Side-chain changes in a minibinder against a Marixanthomonas LuxR-type protein

The target was an HTH luxR-type domain-containing protein from Marixanthomonas, or possibly one domain of it.

Target sequence: MNIYTKLTTLLEEAKEHSFQLNTSETITVLDALKHISENKKILDKAIYHALVLKQQSPKVKNLTRRETQIFNLVGNGFRSKEIALMLSISQATVCTHRKNIIKKLNITGSRQLQSLAYKYTENKAINPLPTKNTQ

Starting binder sequence: DDEANVLALILVMIILADMLGDKKVKKKVKKMWKKASKSKDKKKVAKEAEDLLEEILDEMDKKEEKKN

Predicted structure:
């Protein structure tokens, strides 16, 4: 069964009733559709807004006040040294907060922390997305 | 493939419209789908579909602002 037939079948099902997708299912489907779409940037916007609207932030909601400040500053592209100066705390304290944020968000490290924080600070056009296999 | 691109855009919009819970948006998406099915110029319809998707994304952004 080719991609046209699969897409047409899904569209006919959507005509009959609403899709009731959880957050993980929504992101998986949108990411798959991104591979088909010629406008990958608009699909990245769609994924970002789906994450925000679905309230993926029960883990962000559990952050302390200081952790939230640091999370937002990471999302704006500031490094730990800069964050320490801005908040008048030591770099060691920033590192401790970053480790606690990583644990609370159940992510695997600073790279995922940076990516997630960037998405929550409303997608400033600071950098292009990492290069993927595009034609 | 222009046809697959149009179908993918329409599916994205249907999913987002369900998330918004907005019957007006759902109606616009169904109307766009019917137009796309009849159109022979899939590149023109793709552009129109992208414009509607941007409108839907703007609506989602407004709801995020009200929630905050």
């Amino acid at each position: 069964m080719n991609i046209y037939t699969k897409l047409t079948t899904l569209l006919e099902e959507a005509k009959e009733h609403s899709f009731q997708l959880n957050t993980s299912e929504t992101i998986t489907v949108l990411d798959a559709l991104k591979h088909i779409s010629e406008n990958k940037k608009i699909l990245d916007k769609a994924i970002y807004h789906a994450l925000v609207l679905k309230q993926q932030s029960p883990k962000v909601k559990n952050l302390t006040r200081r952790e939230t400040q640091i999370f937002n500053l990471v999302g704006n592209g500031f490094r730990s040294k800069e964050i320490a100066l801005m908040l008048s705390i030591s770099q060691a304290t920033v590192c401790t907060h970053r480790k606690n944020i990583i644990k609370k968000l159940n992510i695997t490290g600073s790279r995922q922390l940076q990516s997630l924080a960037y998405k929550y600070t409303e997608n400033k056009a600071i950098n292009p997305l990492p290069t993927k296999n595009t034609q | 493939d222009d046809e697959a691109n149009v179908l993918a855009l329409i599916l994205v919009m249907i999913i987002l419209a369900d998330m918004l819970g907005d019957k007006k948006v759902k109606k616009k998406v169904k109307k766009m789908w019917k137009k796309a099915s009849k159109s022979k110029d899939k590149k023109k319809v793709a552009k129109e579909a992208e414009d509607l998707l941007e409108e839907i994304l703007d609506e989602m952004d407004k709801k995020e602002e009200k929630k905050n």

All structures were computed, and every effect on binding was inferred from those models rather than measured.

1. The first variant combined D18L and M19D in the binder's first helix and was predicted to diminish binding, so the starting design remained the running best. D18 had hydrogen-bonded to the backbone of target F19 and touched target S18, whereas leucine lay against target K15. M19 had rested on target A50, L53 and K54; aspartate formed a salt bridge with K54 but no longer reached A50. The lost hydrogen bond or the charge on a partly nonpolar patch could have been responsible.

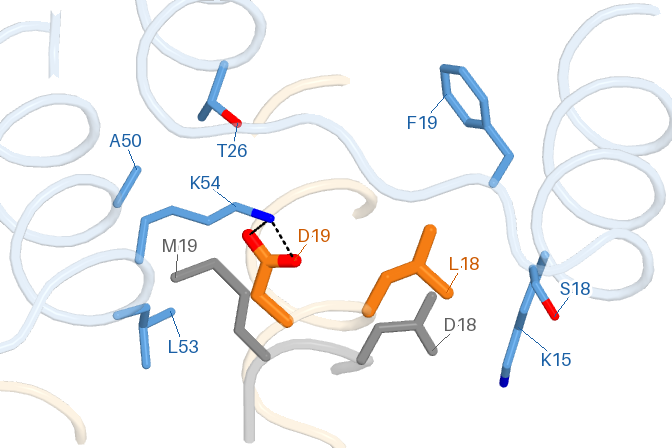
D18L and M19D near target K15, S18, F19, A50, L53 and K54, with old side chains in gray, new ones in orange and target residues in blue. Throughout, dashed lines are the polar contacts of just the one model drawn; only those that persist from model to model count as bonds in the text.

2. S37E, in the binder's second helix, was predicted to diminish binding and was set aside. The serine had made no lasting contact. Glutamate formed a salt bridge with target K15 but also approached the like charge of target E12, and binder E50 lost its hydrogen bond to target N39. These costs may have outweighed the new ion pair.

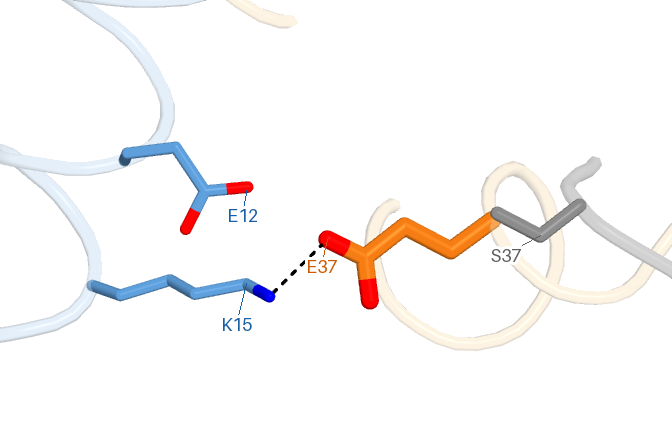
S37E with target E12 and K15.

3. Pairing L9M in the first helix with K67H near the end of the third also diminished predicted binding, and neither was kept. L9 had grazed target S37 and L43, while methionine brushed only S37. Histidine gave up the faint contact of K67 with target Q55. Such marginal differences did not clearly explain the result.

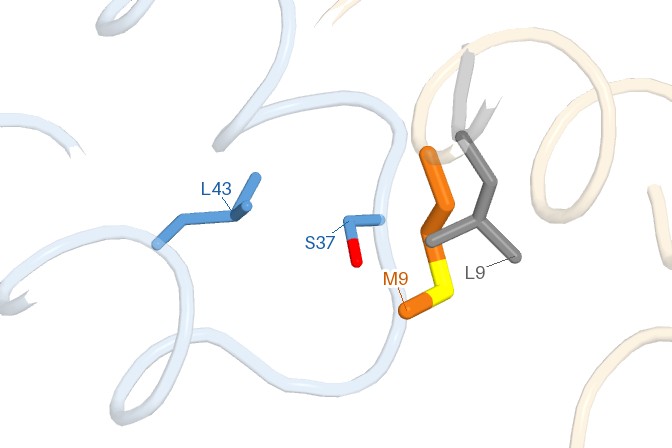
L9M with target S37 and L43.

4. With I10Y and V12D, both in the first helix, predicted binding diminished sharply, and the variant was discarded. I10 had touched target L11, and V12 had sat among target L30, L33 and L43. The variant could not be placed reliably on the target, so its contacts were unknown. Burying a carboxylate among leucines is costly and was a plausible cause, although the tyrosine may have contributed.

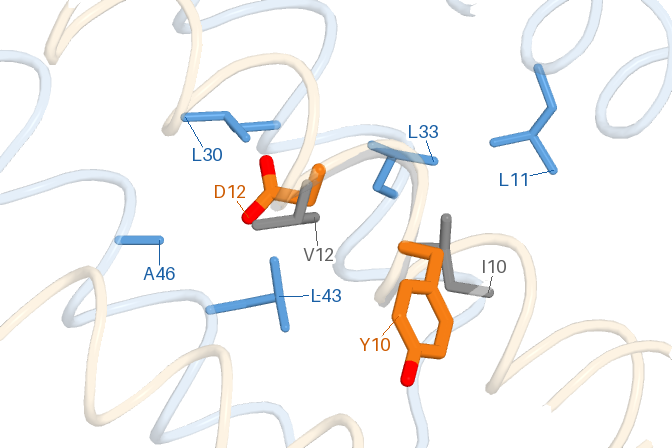
V12D and I10Y, laid onto the earlier design's pose, with target L11, L30, L33, L43 and A46.

5. D1S at the binder's amino terminus, together with M19Q, was predicted to diminish binding and was not retained. D1 had hydrogen-bonded to target Y4, and M19 had covered target A50, L53 and K54. No dependable model of the complex emerged. Glutamine is close to methionine in length but ends in a polar amide, which may have suited that patch less well; the effect of D1S could not be separated.

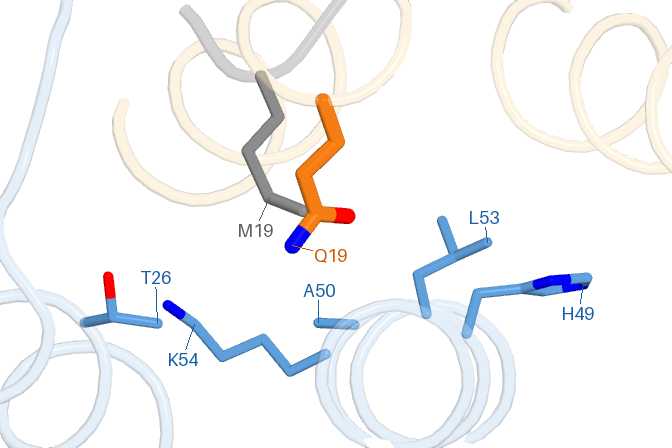
M19Q with target T26, H49, A50, L53 and K54.

6. The combination of I10V and the third-helix change L57E was predicted to diminish binding greatly, leaving the starting design in place. I10 had contacted target L11, and L57 had lain across target K45, A46 and H49. The variant's position on the target was uncertain. Despite the nearby lysine, a glutamate probably replaced the leucine's nonpolar surface poorly, though shortening residue 10 might also have mattered.

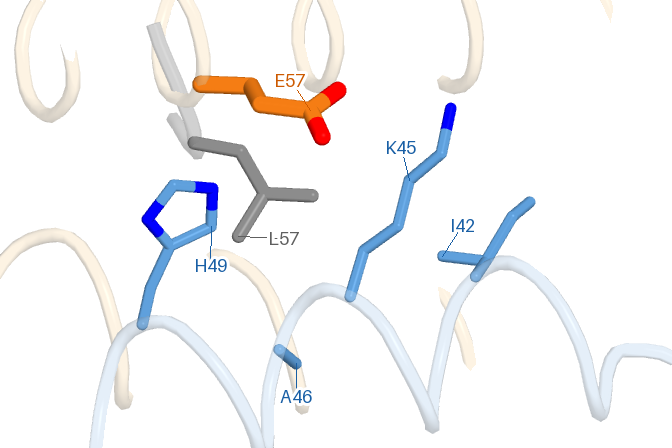
L57E with target I42, K45, A46 and H49.

7. S37E and L57F together were predicted to boost binding, and this variant became the running best. Phenylalanine kept the leucine's contacts with target K45, A46 and H49 and extended to I42, while E37, like the serine before it, made no persistent contact. Since S37E alone had been unfavorable, the gain most likely came from the ring covering more of this target helix.

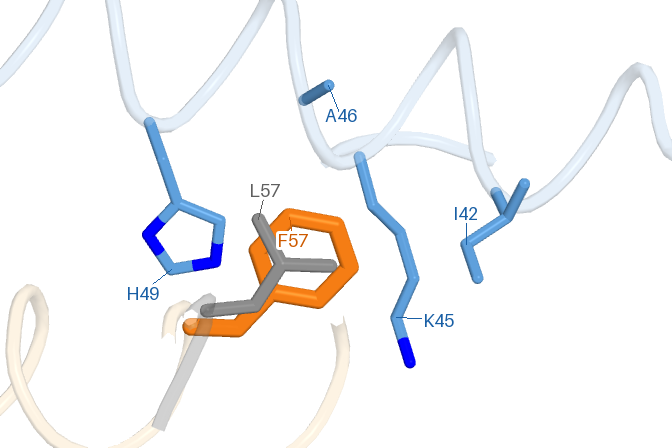
L57F with target I42, K45, A46 and H49.

8. The single change V12I was predicted to diminish binding severely and was dropped. In the running best, V12 fitted against target L30 and L33, but with isoleucine no reliable arrangement of the two chains was found. Because the change added just one methylene group and no polarity, it suggested a site with very little spare room.

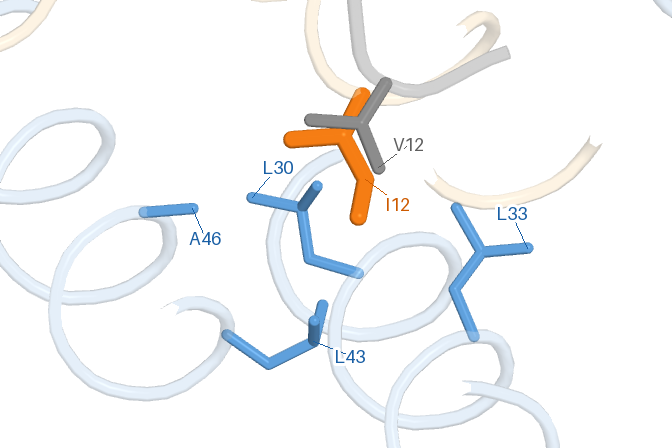
V12I with target L30, L33, L43 and A46.

9. W33I, in the second helix, boosted predicted binding and was carried forward. Tryptophan had leaned on target L11 and K15, whereas isoleucine met Y4 and L7, nearer the start of the same target helix. Neighboring contacts shifted too: binder E3 gained a hydrogen bond to target Y4, binder L7 moved to target I3, and binder I14 reached target L7. Removing the bulky indole apparently let this helix settle differently against the binder.

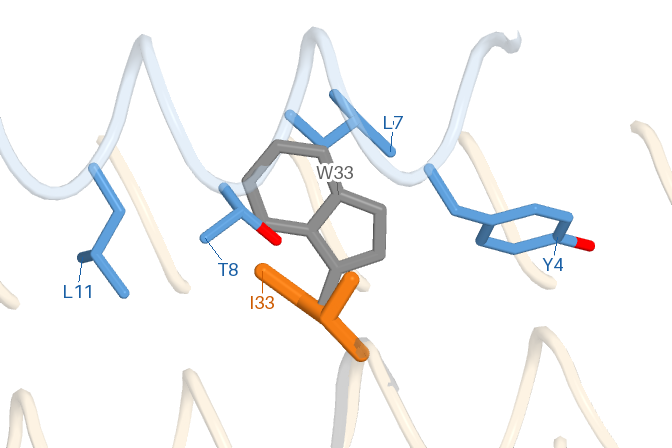
W33I, with the old binder laid onto the new pose, beside target Y4, L7, T8 and L11.

10. A large loss of binding was predicted for E37S with F57D, and the running best was unchanged. By this stage E37 lay against target Y4 and hydrogen-bonded to target N2, while F57 spanned target I42, K45, A46 and H49. The variant had no trustworthy placement. Either loss could have mattered, but the resemblance to variant 6 suggested that an acid was poorly tolerated at position 57.

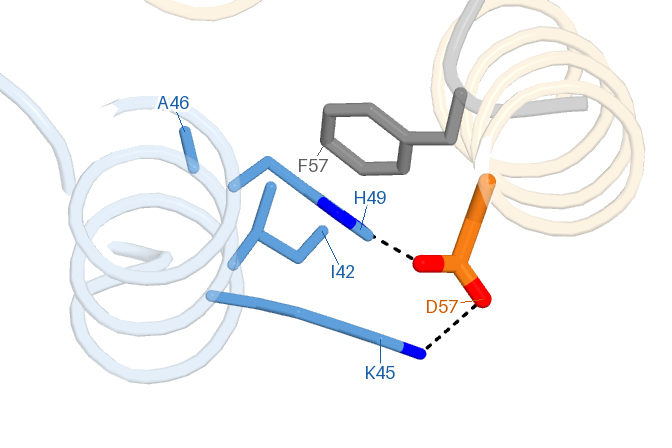
F57D with target I42, K45, A46 and H49.

11. V12I, now made in the design carrying I33, was again predicted to diminish binding greatly and was not adopted. Isoleucine retained the valine's contacts with target L30 and L33 and added L43. However, binder I15 lost touch with target V29, and binder D61 lost its hydrogen bond to target H49. The larger side chain may have displaced its surroundings, consistent with a tightly fitted site.

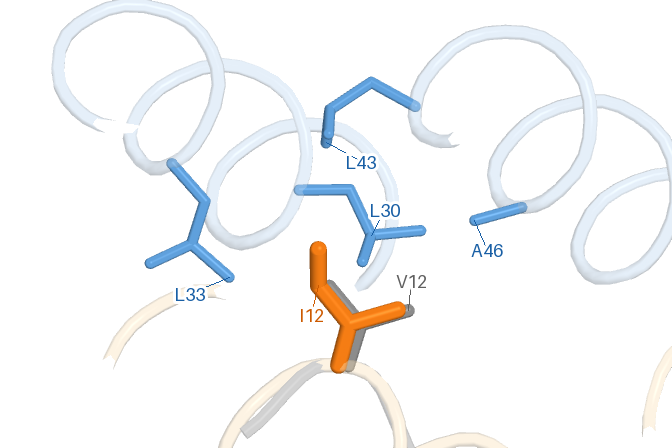
V12I with target L30, L33, L43 and A46.

12. D18L and the third-helix change E64V were jointly predicted to boost binding, and both entered the running best. D18 had touched only target A14, whereas leucine also reached target L11 and F19. E64 had rested on target V52, and valine added L53 and Q56. Each change replaced an acid beside nonpolar target residues with a hydrocarbon side chain, a plausible benefit, but their shares of the gain were unresolved.

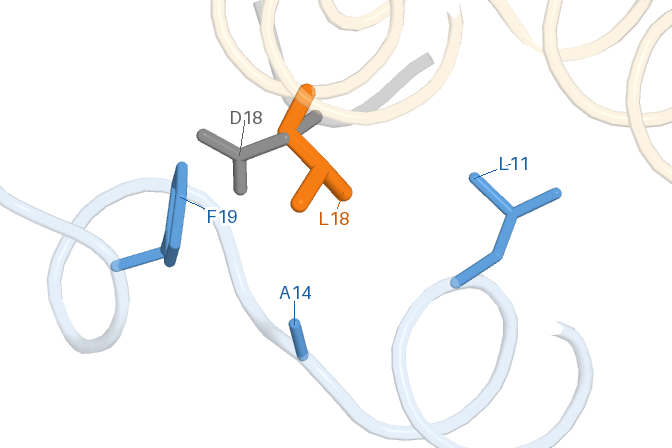
D18L with target L11, A14 and F19.

13. L18F with the third-helix change L53Y strongly diminished predicted binding, so both leucines stayed. Phenylalanine added target L10 and L21 to the leucine's partners and formed a backbone hydrogen bond with L21. Tyrosine remained against target I42 and hydrogen-bonded to its backbone. Meanwhile, binder N5 lost its hydrogen bond to the backbone of target E38. One or both rings may have gained local contacts at the expense of the wider fit.

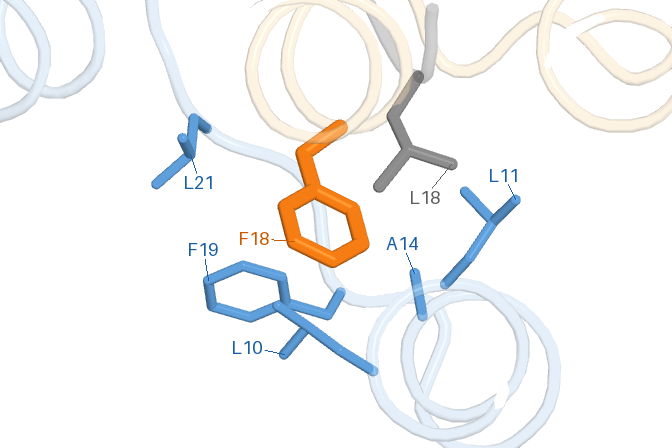
L18F with target L10, L11, A14, F19 and L21.

14. L18V was predicted to leave binding essentially unchanged, and the running best kept its leucine. The shorter valine touched target A14 but no longer reached L11 or F19. Those additional leucine contacts therefore seemed to contribute little. If position 18 had helped in variant 12, removal of the charge may have mattered more than reach.

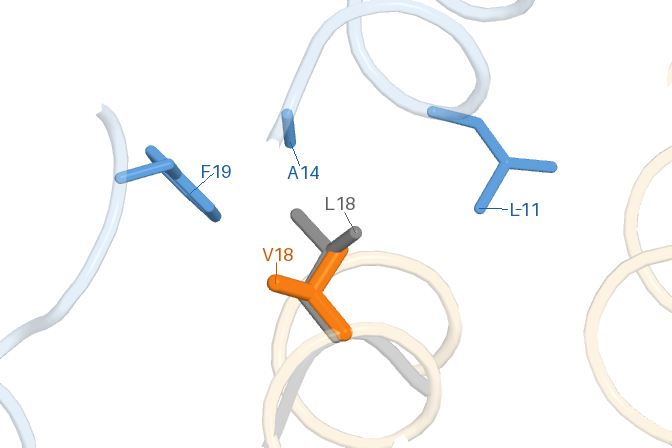
L18V with target L11, A14 and F19.

15. M32F, in the second helix, made no appreciable difference to predicted binding and was not carried forward. Neither side chain engaged the target consistently, although binder A36 lost contact with target Y4. A neutral result was reasonable for a position outside the interface.

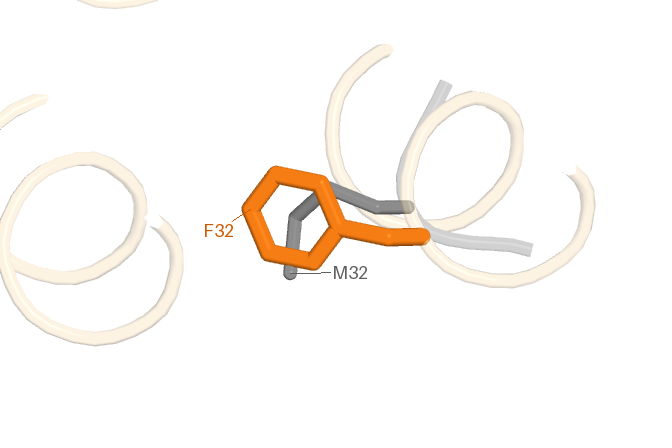
M32F, with no target residue close enough to be drawn.

16. Together, the first-helix changes N5Y and L18M were predicted to diminish binding substantially, and both were discarded. Tyrosine lay against target S37 and E38 but lacked the asparagine's hydrogen bond to the E38 backbone. Methionine kept target A14 and F19 and lost L11. Since valine had lost that contact without penalty, N5Y was the likelier cause, though it was not tested alone.

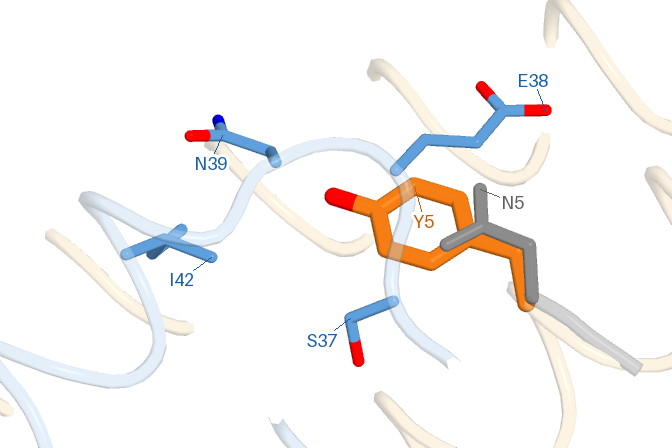
N5Y with target S37, E38, N39 and I42.

17. K26E, a charge reversal in the second helix, was predicted to boost binding and gave a new running best. Lysine had only skimmed target L11 and A14, whereas glutamate lay against target K15 and formed a salt bridge with it. Binder L18 also gained contact with K15 while losing target F19. Replacing a positive charge near a target lysine with a complementary one probably accounted for the improvement.

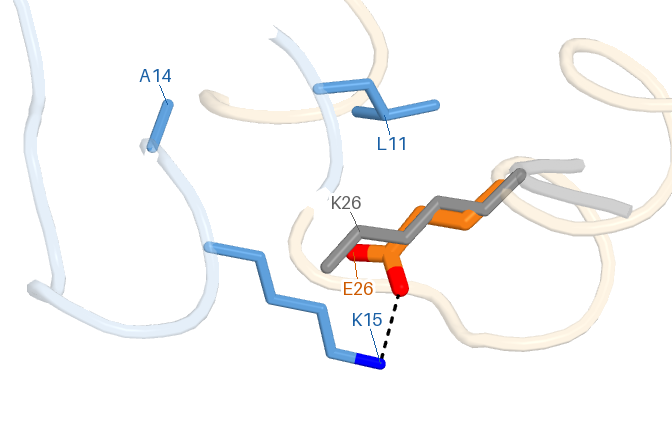
K26E with target L11, A14 and K15.

18. For M19Y, binding was predicted to diminish steeply, and methionine was retained. M19 had contacted target A50, L53 and K54. Tyrosine left K54, spread onto target L21, N22, T23 and T26, and made hydrogen bonds with Q20, T23 and the A50 backbone. As in variant 13, binder N5 lost its bond to target E38, suggesting that accommodating the ring disturbed the interface elsewhere.

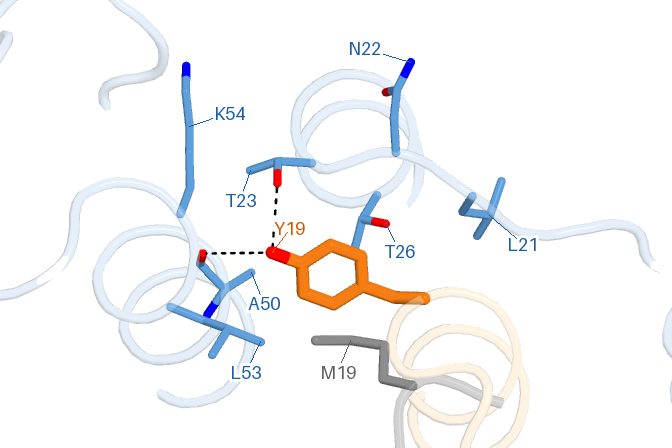
M19Y with target L21, N22, T23, T26, A50, L53 and K54.

The best design overall was variant 17, which carried D18L, K26E, W33I, S37E, L57F and E64V. Its interface was modelled with confidence, and it was predicted to bind far better than the starting design.

Final binder sequence: DDEANVLALILVMIILALMLGDKKVEKKVKKMIKKAEKSKDKKKVAKEAEDLLEEIFDEMDKKVEKKN

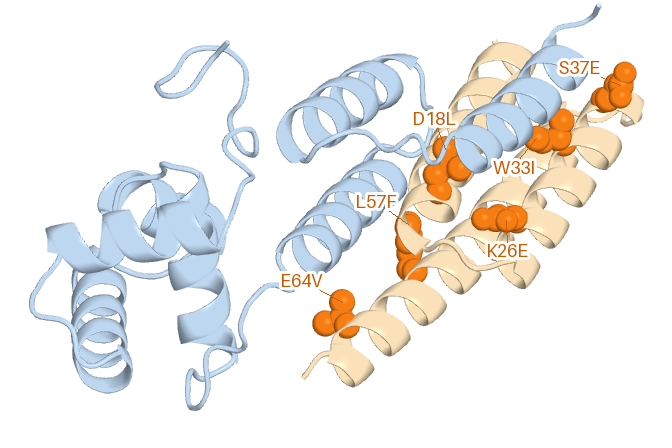
The final complex, with the target in pale blue, the binder in pale orange and side chains that differ from the start as orange spheres.

Taken together, the predictions favored closely sized nonpolar side chains at the core of the interface. These were valine at binder position 12 against target L30 and L33, methionine at 19 over target A50, L53 and K54, isoleucine at 33 against target Y4 and L7, and phenylalanine at 57 across target I42, K45, A46 and H49. Leucine or valine served equally at 18, and valine at 64, beside target V52 and L53, formed part of a favorable pair. Around this core, the models favored glutamate at 26 opposite target K15 and appeared to favor asparagine at 5, bonded to the backbone of target E38.

The predictions argued most directly against enlarging V12 or placing tyrosine at 19. With less certainty, since the changes came in pairs, they disfavored acids at 12, 19 and 57 and aromatic rings at 5, 18 and 53. Added contacts were a poor guide in themselves, and the larger side chains that made them often lowered predicted binding while existing contacts elsewhere were lost.